Target, ribosome-binding factor A from unclassified Elusimicrobiota: MSELRAVRISDILRKKIFEIFTRYLRDDMGFTTITEIKLTPDMRCATVFYSVLGTEEDKKKTSKVLYEARPFINSQIGRTLHIKFPPVVRFEYDDTPERATKVLELLNQIEEEKLEHTPELPEEPRRNKKRSKKSKK

Starting minibinder: MSEEIREVYILAAVLVYFAMKKYGVKSAFFNLYVDSDGTYYFGFRVKGDDEEAKRKLRREIRRIKRAAEREIKRLQ

This is the structural model for those sequences.
């Protein structure tokens, strides 16, 4: 019973934090994405994991904006959840998207080099498995 | 959130970031949330002064979002 209630409150919290990031935070942030939100079982602490794609300056600006926005964020959450002790929001950096970006940039570079060197395969290679592209959809 | 769905989301975010750079847009947000039914949604906000670049970026983000939502649905 309490686990189901906690899951439902967690869903509402995630949606509210998403709305805050999307609609209310300042424009001087870098490209920011929320990778995960963890809520403790007693709902006293919410850790928002985030990543910033861009420069180190973008990361610093975003960190400062998030820190300064904490009172506003906590106020919005308290108005939404209507519980005795709404969670304290904390931010933690997650570099997973940043590492994935570096890999994808390398793959894009390889793909561009491949386009410059048109495949000179025998004129009737009926296979195209090498077209690695994500052509599915 | 399962690890597989998180991976789809992260890849989608990276693709949005590349699109942002492609069109020269300096600011965008791209995030995932889950509604009370457990359905995953992607949302985004695009900032900047170049209205044509923003329109192109929004169009591409919508394509990325739809593709990611289809993959998440397949995983569920």
């Amino acid at each position: 019973m309490s686990e189901l209630r906690a899951v439902r409150i967690s869903d509402i919290l995630r949606k509210k934090i998403f709305e805050i990031f999307t609609r209310y935070l300042r424009d001087d942030m870098g490209f920011t994405t929320i990778t995960e939100i963890k809520l403790t079982p007693d709902m006293r602490c919410a850790t928002v994991f985030y990543s910033v794609l861009g420069t180190e300056e973008d990361k610093k600006k975003t960190s400062k904006v998030l820190y300064e926005a904490r009172p506003f964020i906590n106020s919005q959450i308290g108005r939404t959840l209507h519980i005795k002790f709404p969670p304290v929001v904390r931010f933690e950096y997650d570099d997973t998207p940043e590492r994935a970006t570096k890999v994808l940039e390398l793959l894009n570079q390889i793909e561009e080099e491949k386009l410059e060197h048109t495949p000179e395969l025998p004129e009737e290679p009926r296979r195209n498995k090498k077209r690695s592209k994500k052509s599915k959809k | 959130m399962s690890e597989e769905i998180r991976e789809v989301y992260i890849l989608a975010a990276v693709l949005v970031y590349f699109a942002m750079k492609k069109y020269g847009v300096k600011s965008a947000f791209f995030n995932l949330y889950v509604d009370s039914d457990g359905t995953y949604y992607f949302g985004f906000r695009v900032k900047g002064d170049d209205e044509e670049a923003k329109r192109k970026l929004r169009r591409e983000i919508r394509r990325i979002k739809r593709a990611a939502e289809r993959e998440i649905k397949r995983l569920q």

All structures and binding effects described here are computed rather than measured.

## Variant 1

What does F18L, in the binder's first helix, do to the starting design?

Result: Predicted affinity is about unchanged. Binder Phe18 lies against target Thr101, Leu104 and Glu105. Leucine loses Thr101 but keeps the others, so a smaller hydrophobic side chain seems sufficient. The starting design remains the current lead.

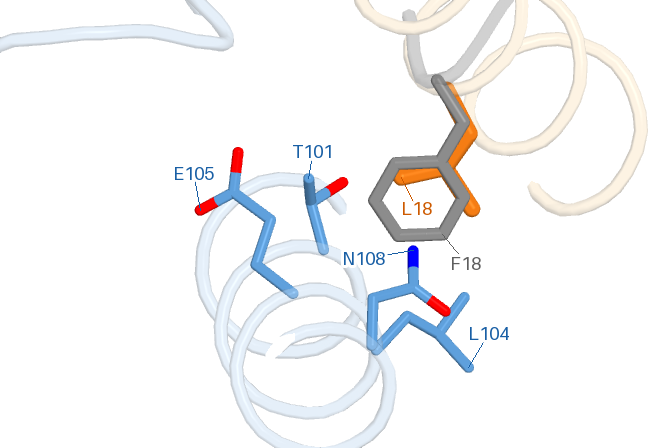
F18L with target Thr101, Leu104 and Glu105, showing the old side chain in gray, the new one in orange and target residues in blue. In every panel, a dashed line is a polar contact in that particular model; the description keeps to bonds found in a majority of the models.

## Variant 2

How does R6Y, in the same helix, compare with the current lead?

Result: It is expected to leave affinity much the same. Binder Arg6 forms a salt bridge with target Asp94, which tyrosine only grazes. Elsewhere, binder Ile10 leaves target Thr96, while binder Ser27 gains hydrogen bonds to the target backbone, perhaps offsetting the losses.

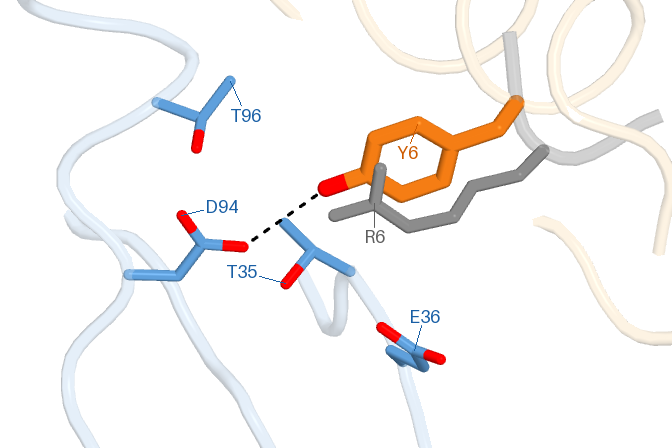
R6Y with target Thr35, Glu36, Asp94 and Thr96.

## Variant 3

What follows from Y33V in the binder's first strand?

Result: No real change in affinity is predicted. Binder Tyr33 rests on target Lys15 and Phe18, whereas valine reaches only Phe18. The contact with Lys15 appears dispensable.

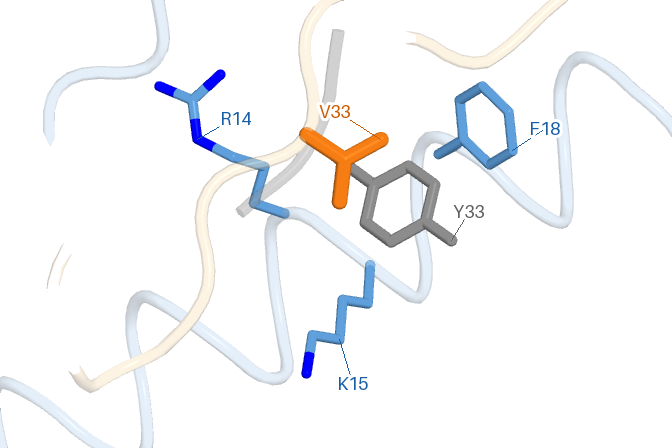
Y33V with target Arg14, Lys15 and Phe18.

## Variant 4

How does the binder loop mutation K47M fare?

Result: Affinity is expected to hold steady. Binder Lys47 lies against target Asp27 and forms a salt bridge with it, while uncharged methionine hardly reaches it. That charge pair seems to contribute little in this design.

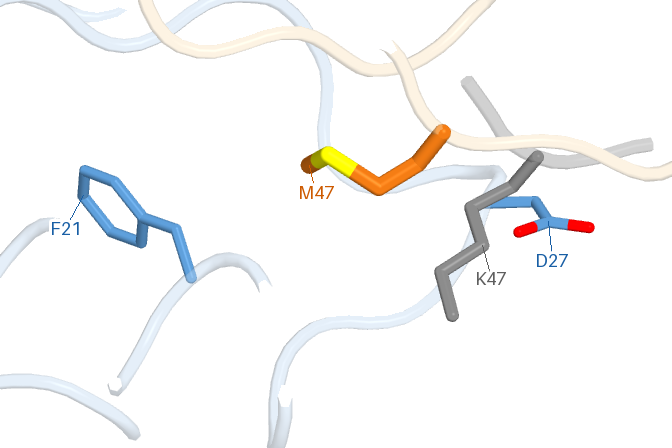
K47M with target Phe21 and Asp27.

## Variant 5

What happens when V14N puts a polar side chain in the first helix?

Result: Modelled affinity stays level. Binder Val14 contacts target Pro97, Thr101 and Leu104. Asparagine stays against Thr101 and Leu104 and hydrogen-bonds to Thr101 and the Pro97 backbone. These bonds may only just repay the cost of taking an amide out of water.

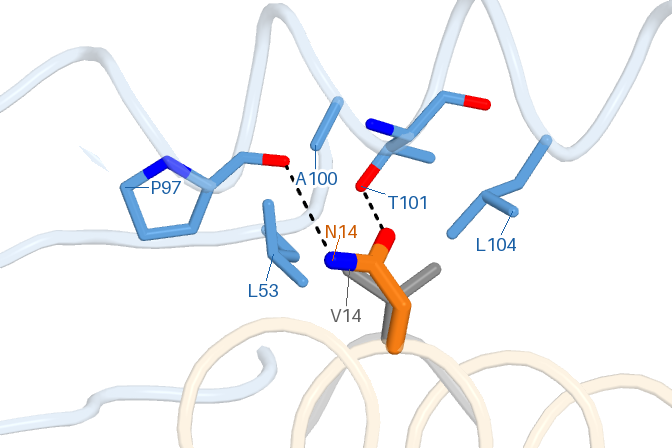
V14N with target Pro97, Thr101 and Leu104.

## Variant 6

What is the effect of Y17M, a turn further along that helix?

Result: This mutation is expected to reduce affinity. Binder Tyr17 sits among target Phe31, Leu53, Gly54 and Thr101. The methionine variant cannot be placed reliably on the target, so its contacts are unknown, but a flexible chain may be a poor substitute for the broad ring.

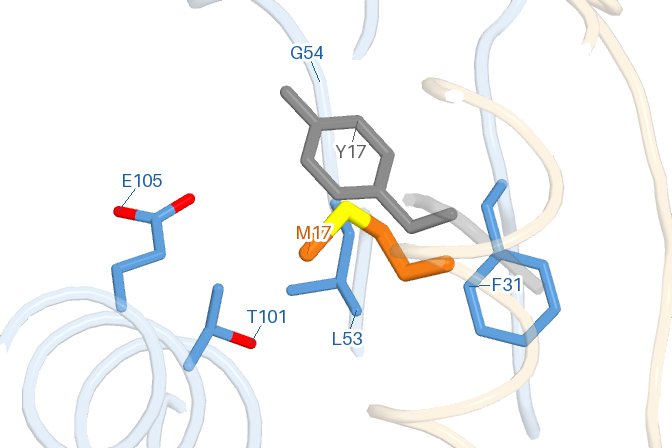
Y17M with target Phe31, Leu53, Gly54 and Thr101.

## Variant 7

How does F42P, in the binder's second strand, affect binding?

Result: It is expected to enhance affinity, and this variant becomes the current lead. Binder Phe42 has no stable target contact, but proline meets target Phe18 as the binder shifts. Binder Phe30 and Asn31 gain hydrogen bonds to target Thr32 and Thr33, respectively, and binder Ile10 reaches target Thr35, though binder Tyr9 loses its bond to the target Ile34 backbone. Proline usually suits strands poorly, so the benefit may come from the repositioning.

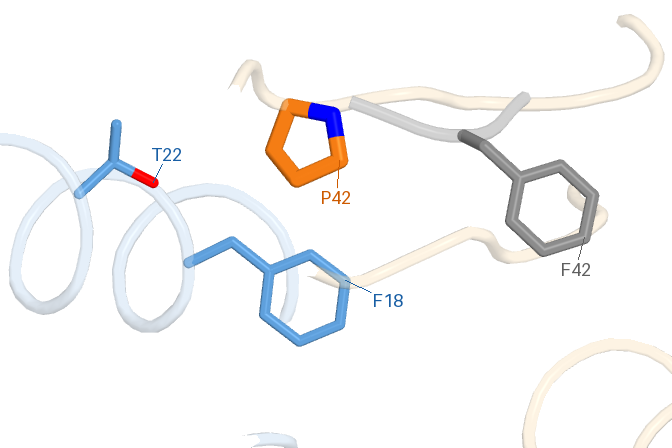
F42P with target Phe18 and Thr22, the old binder overlaid on the new pose.

## Variant 8

With Pro42 carried forward, what does F30L in the first strand do?

Result: A reduction in affinity is expected. Like binder Phe30, leucine touches target Phe31 and pairs with the backbone of Thr32, but it lacks the backbone hydrogen bond to Thr33. The binder moves, and its Asn31 loses hydrogen bonds to target Thr33 and Ile34. The ring may help keep this strand aligned.

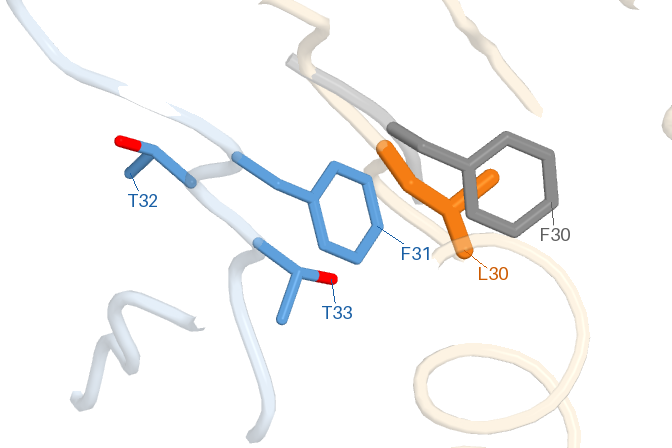
F30L with target Phe31, Thr32 and Thr33.

## Variant 9

How does the current lead respond to Y17H in its first helix?

Result: Histidine is expected to reduce affinity. It keeps tyrosine's contacts with target Phe31 and Leu53 but loses Gly54, and in the altered pose binder Asn31 no longer hydrogen-bonds to target Thr33. Together with Y17M, this suggests that the site prefers a large aromatic side chain.

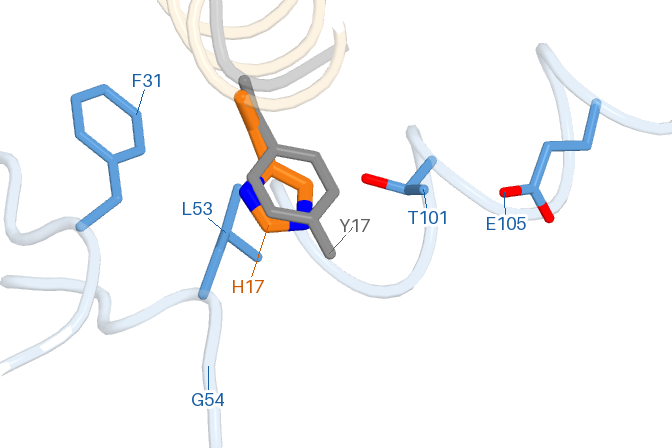
Y17H with target Phe31, Leu53 and Gly54.

## Variant 10

What comes of E3W, near the start of the first helix?

Result: The prediction is for similar affinity. Neither glutamate nor tryptophan makes a lasting contact with the target, which probably explains why such different side chains are tolerated.

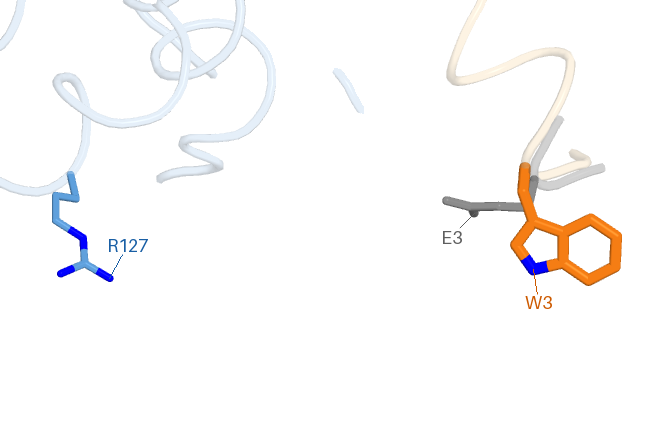
E3W with target Arg127.

## Variant 11

What does K47N do in the binder's loop?

Result: It is expected to reduce affinity. In the current lead, Lys47 lies along target Asp27 and hydrogen-bonds to its backbone. Asparagine merely brushes target Arg26, and binder Asn31 loses its hold on target Thr33 and Ile34. Since methionine is tolerated, length may matter more than charge, although that comparison comes from the starting design.

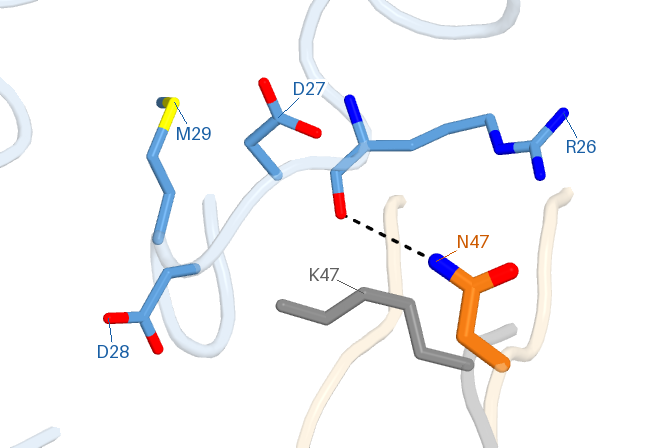
K47N with target Arg26, Asp27 and Met29.

## Variant 12

What if N31L makes this first-strand position hydrophobic?

Result: Predicted affinity falls. Binder Asn31 contacts target Phe18 and Ile34 while hydrogen-bonding to Thr33 and the Ile34 backbone. Leucine keeps the packing and adds target Phe21, but its side chain cannot form those bonds. The pose changes, and binder Ala28 and Phe30 lose their backbone pairing with target Thr32. The amide appears to anchor the strand.

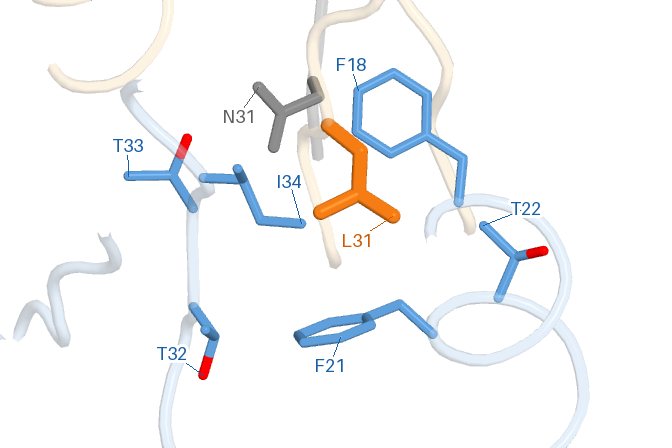
N31L with target Phe18, Phe21, Thr33 and Ile34.

## Variant 13

How does P42Y, in the second strand, compare with the current lead?

Result: It is expected to enhance affinity greatly, making this variant the current lead. Binder Pro42 rests on target Phe18, which tyrosine only skims. Binder Ser27, Asn31 and Asp35 gain packing against target Phe31, Thr33 and Asp11, respectively, while Asp35 loses a salt bridge to target Lys15. Tyrosine's own contacts do not explain the gain. Restoring a backbone NH may steady the strand, but phenylalanine has one too and fares worse than proline, so that cannot be the whole reason.

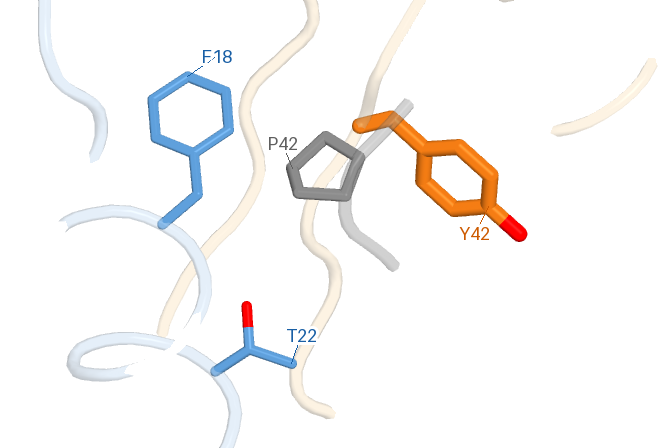
P42Y with target Phe18 and Thr22.

## Variant 14

With Tyr42 carried forward, what does F30L do in the first strand?

Result: Here it is expected to reduce affinity sharply. Leucine still touches target Phe31, but the backbone hydrogen bonds from binder Phe30 to target Thr32 and Thr33 disappear. Neighboring binder residues Ser27, Ala28 and Phe29 also lose contacts, again suggesting that the ring helps seat the strand.

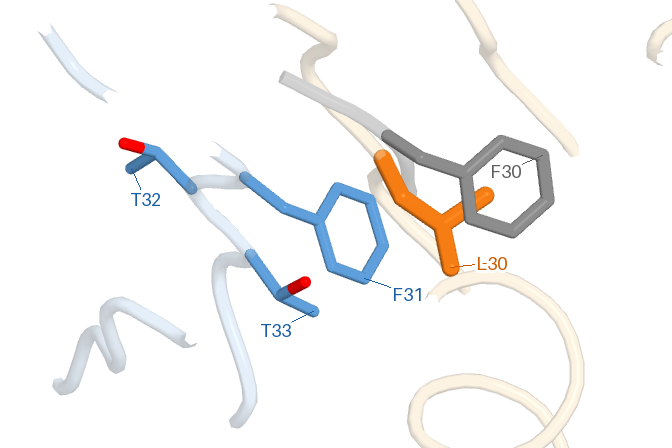
F30L with target Phe31, Thr32 and Thr33.

## Variant 15

What happens when N31E brings a negative charge to the first strand?

Result: A large reduction in affinity is expected. Glutamate forms a salt bridge with target Arg14 and stays against target Phe18, but gives up asparagine's packing and hydrogen bonds with target Thr33 and Ile34. As with leucine, new contacts with the target's helix do not seem to replace the bonds to its strand.

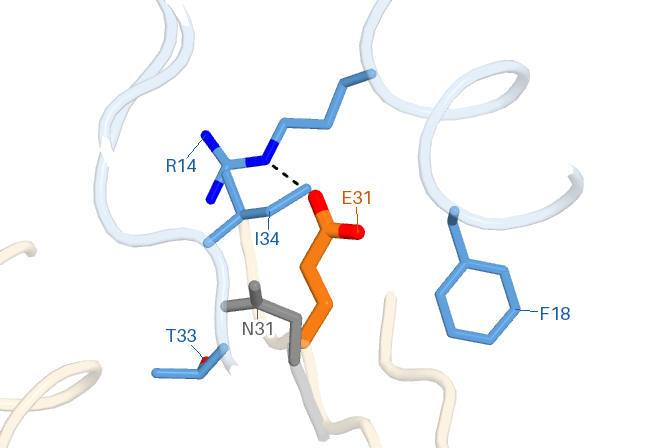
N31E with target Arg14, Phe18, Thr33 and Ile34.

## Variant 16

How does F29L, in the same strand, fare?

Result: This mutation is expected to reduce affinity greatly. Binder Phe29 spans target Phe18 and Phe21 on the helix and Thr32, Thr33 and Ile34 on the strand. Leucine instead meets target Phe21, Thr22 and Leu25, leaving the strand. The larger ring probably fills the space between helix and strand more completely.

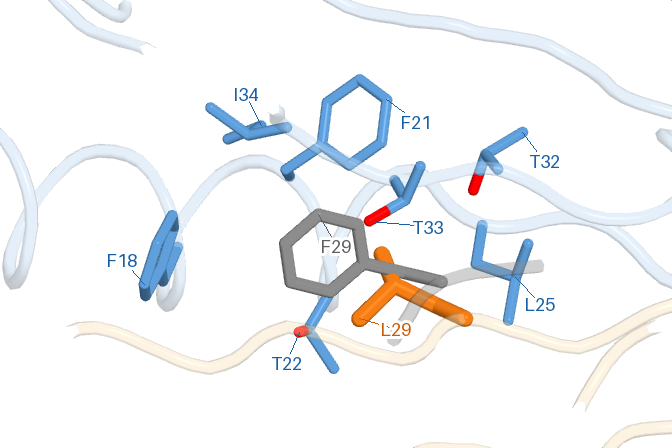
F29L with target Phe18, Phe21, Thr22, Leu25, Thr32, Thr33 and Ile34.

## What the predictions favor

The best design overall is variant 13, which differs from the start only by F42Y and has far higher predicted affinity.

Its sequence: MSEEIREVYILAAVLVYFAMKKYGVKSAFFNLYVDSDGTYYYGFRVKGDDEEAKRKLRREIRRIKRAAEREIKRLQ

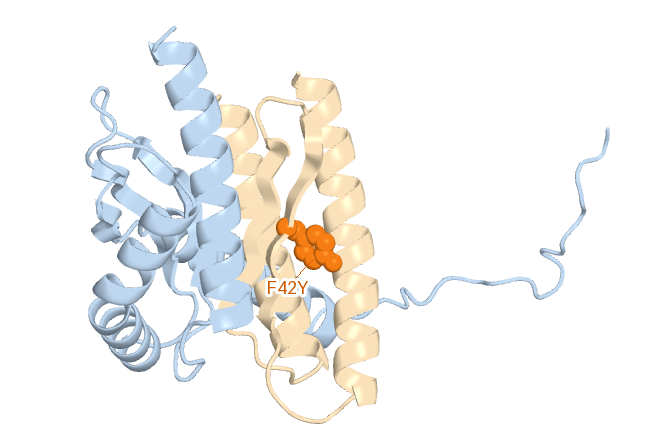
The final complex, with the target in pale blue, the binder in pale orange and binder Tyr42 as orange spheres.

The predictions favor a binder whose first strand lies closely along target Thr32 to Ile34. On the binder, that calls for phenylalanine at 29 to bridge the target's helix and strand, phenylalanine at 30 against target Phe31, and the short, neutral amide of Asn31 to hydrogen-bond with target Thr33 and Ile34. They also favor the large ring of binder Tyr17 beside target Phe31, Leu53 and Gly54, and a long side chain such as lysine at binder position 47, near target Asp27. Tyrosine is the preferred residue of those tried at binder position 42, although it makes little direct contact.

Binder positions 3, 6, 14, 18 and 33 each tolerate the mutation tried, with no predicted gain. The changes to avoid, according to the predictions, are replacing the rings at 17, 29 or 30 with smaller side chains, shortening Lys47 to asparagine, and trading the hydrogen bonds of Asn31 for hydrophobic packing or a salt bridge.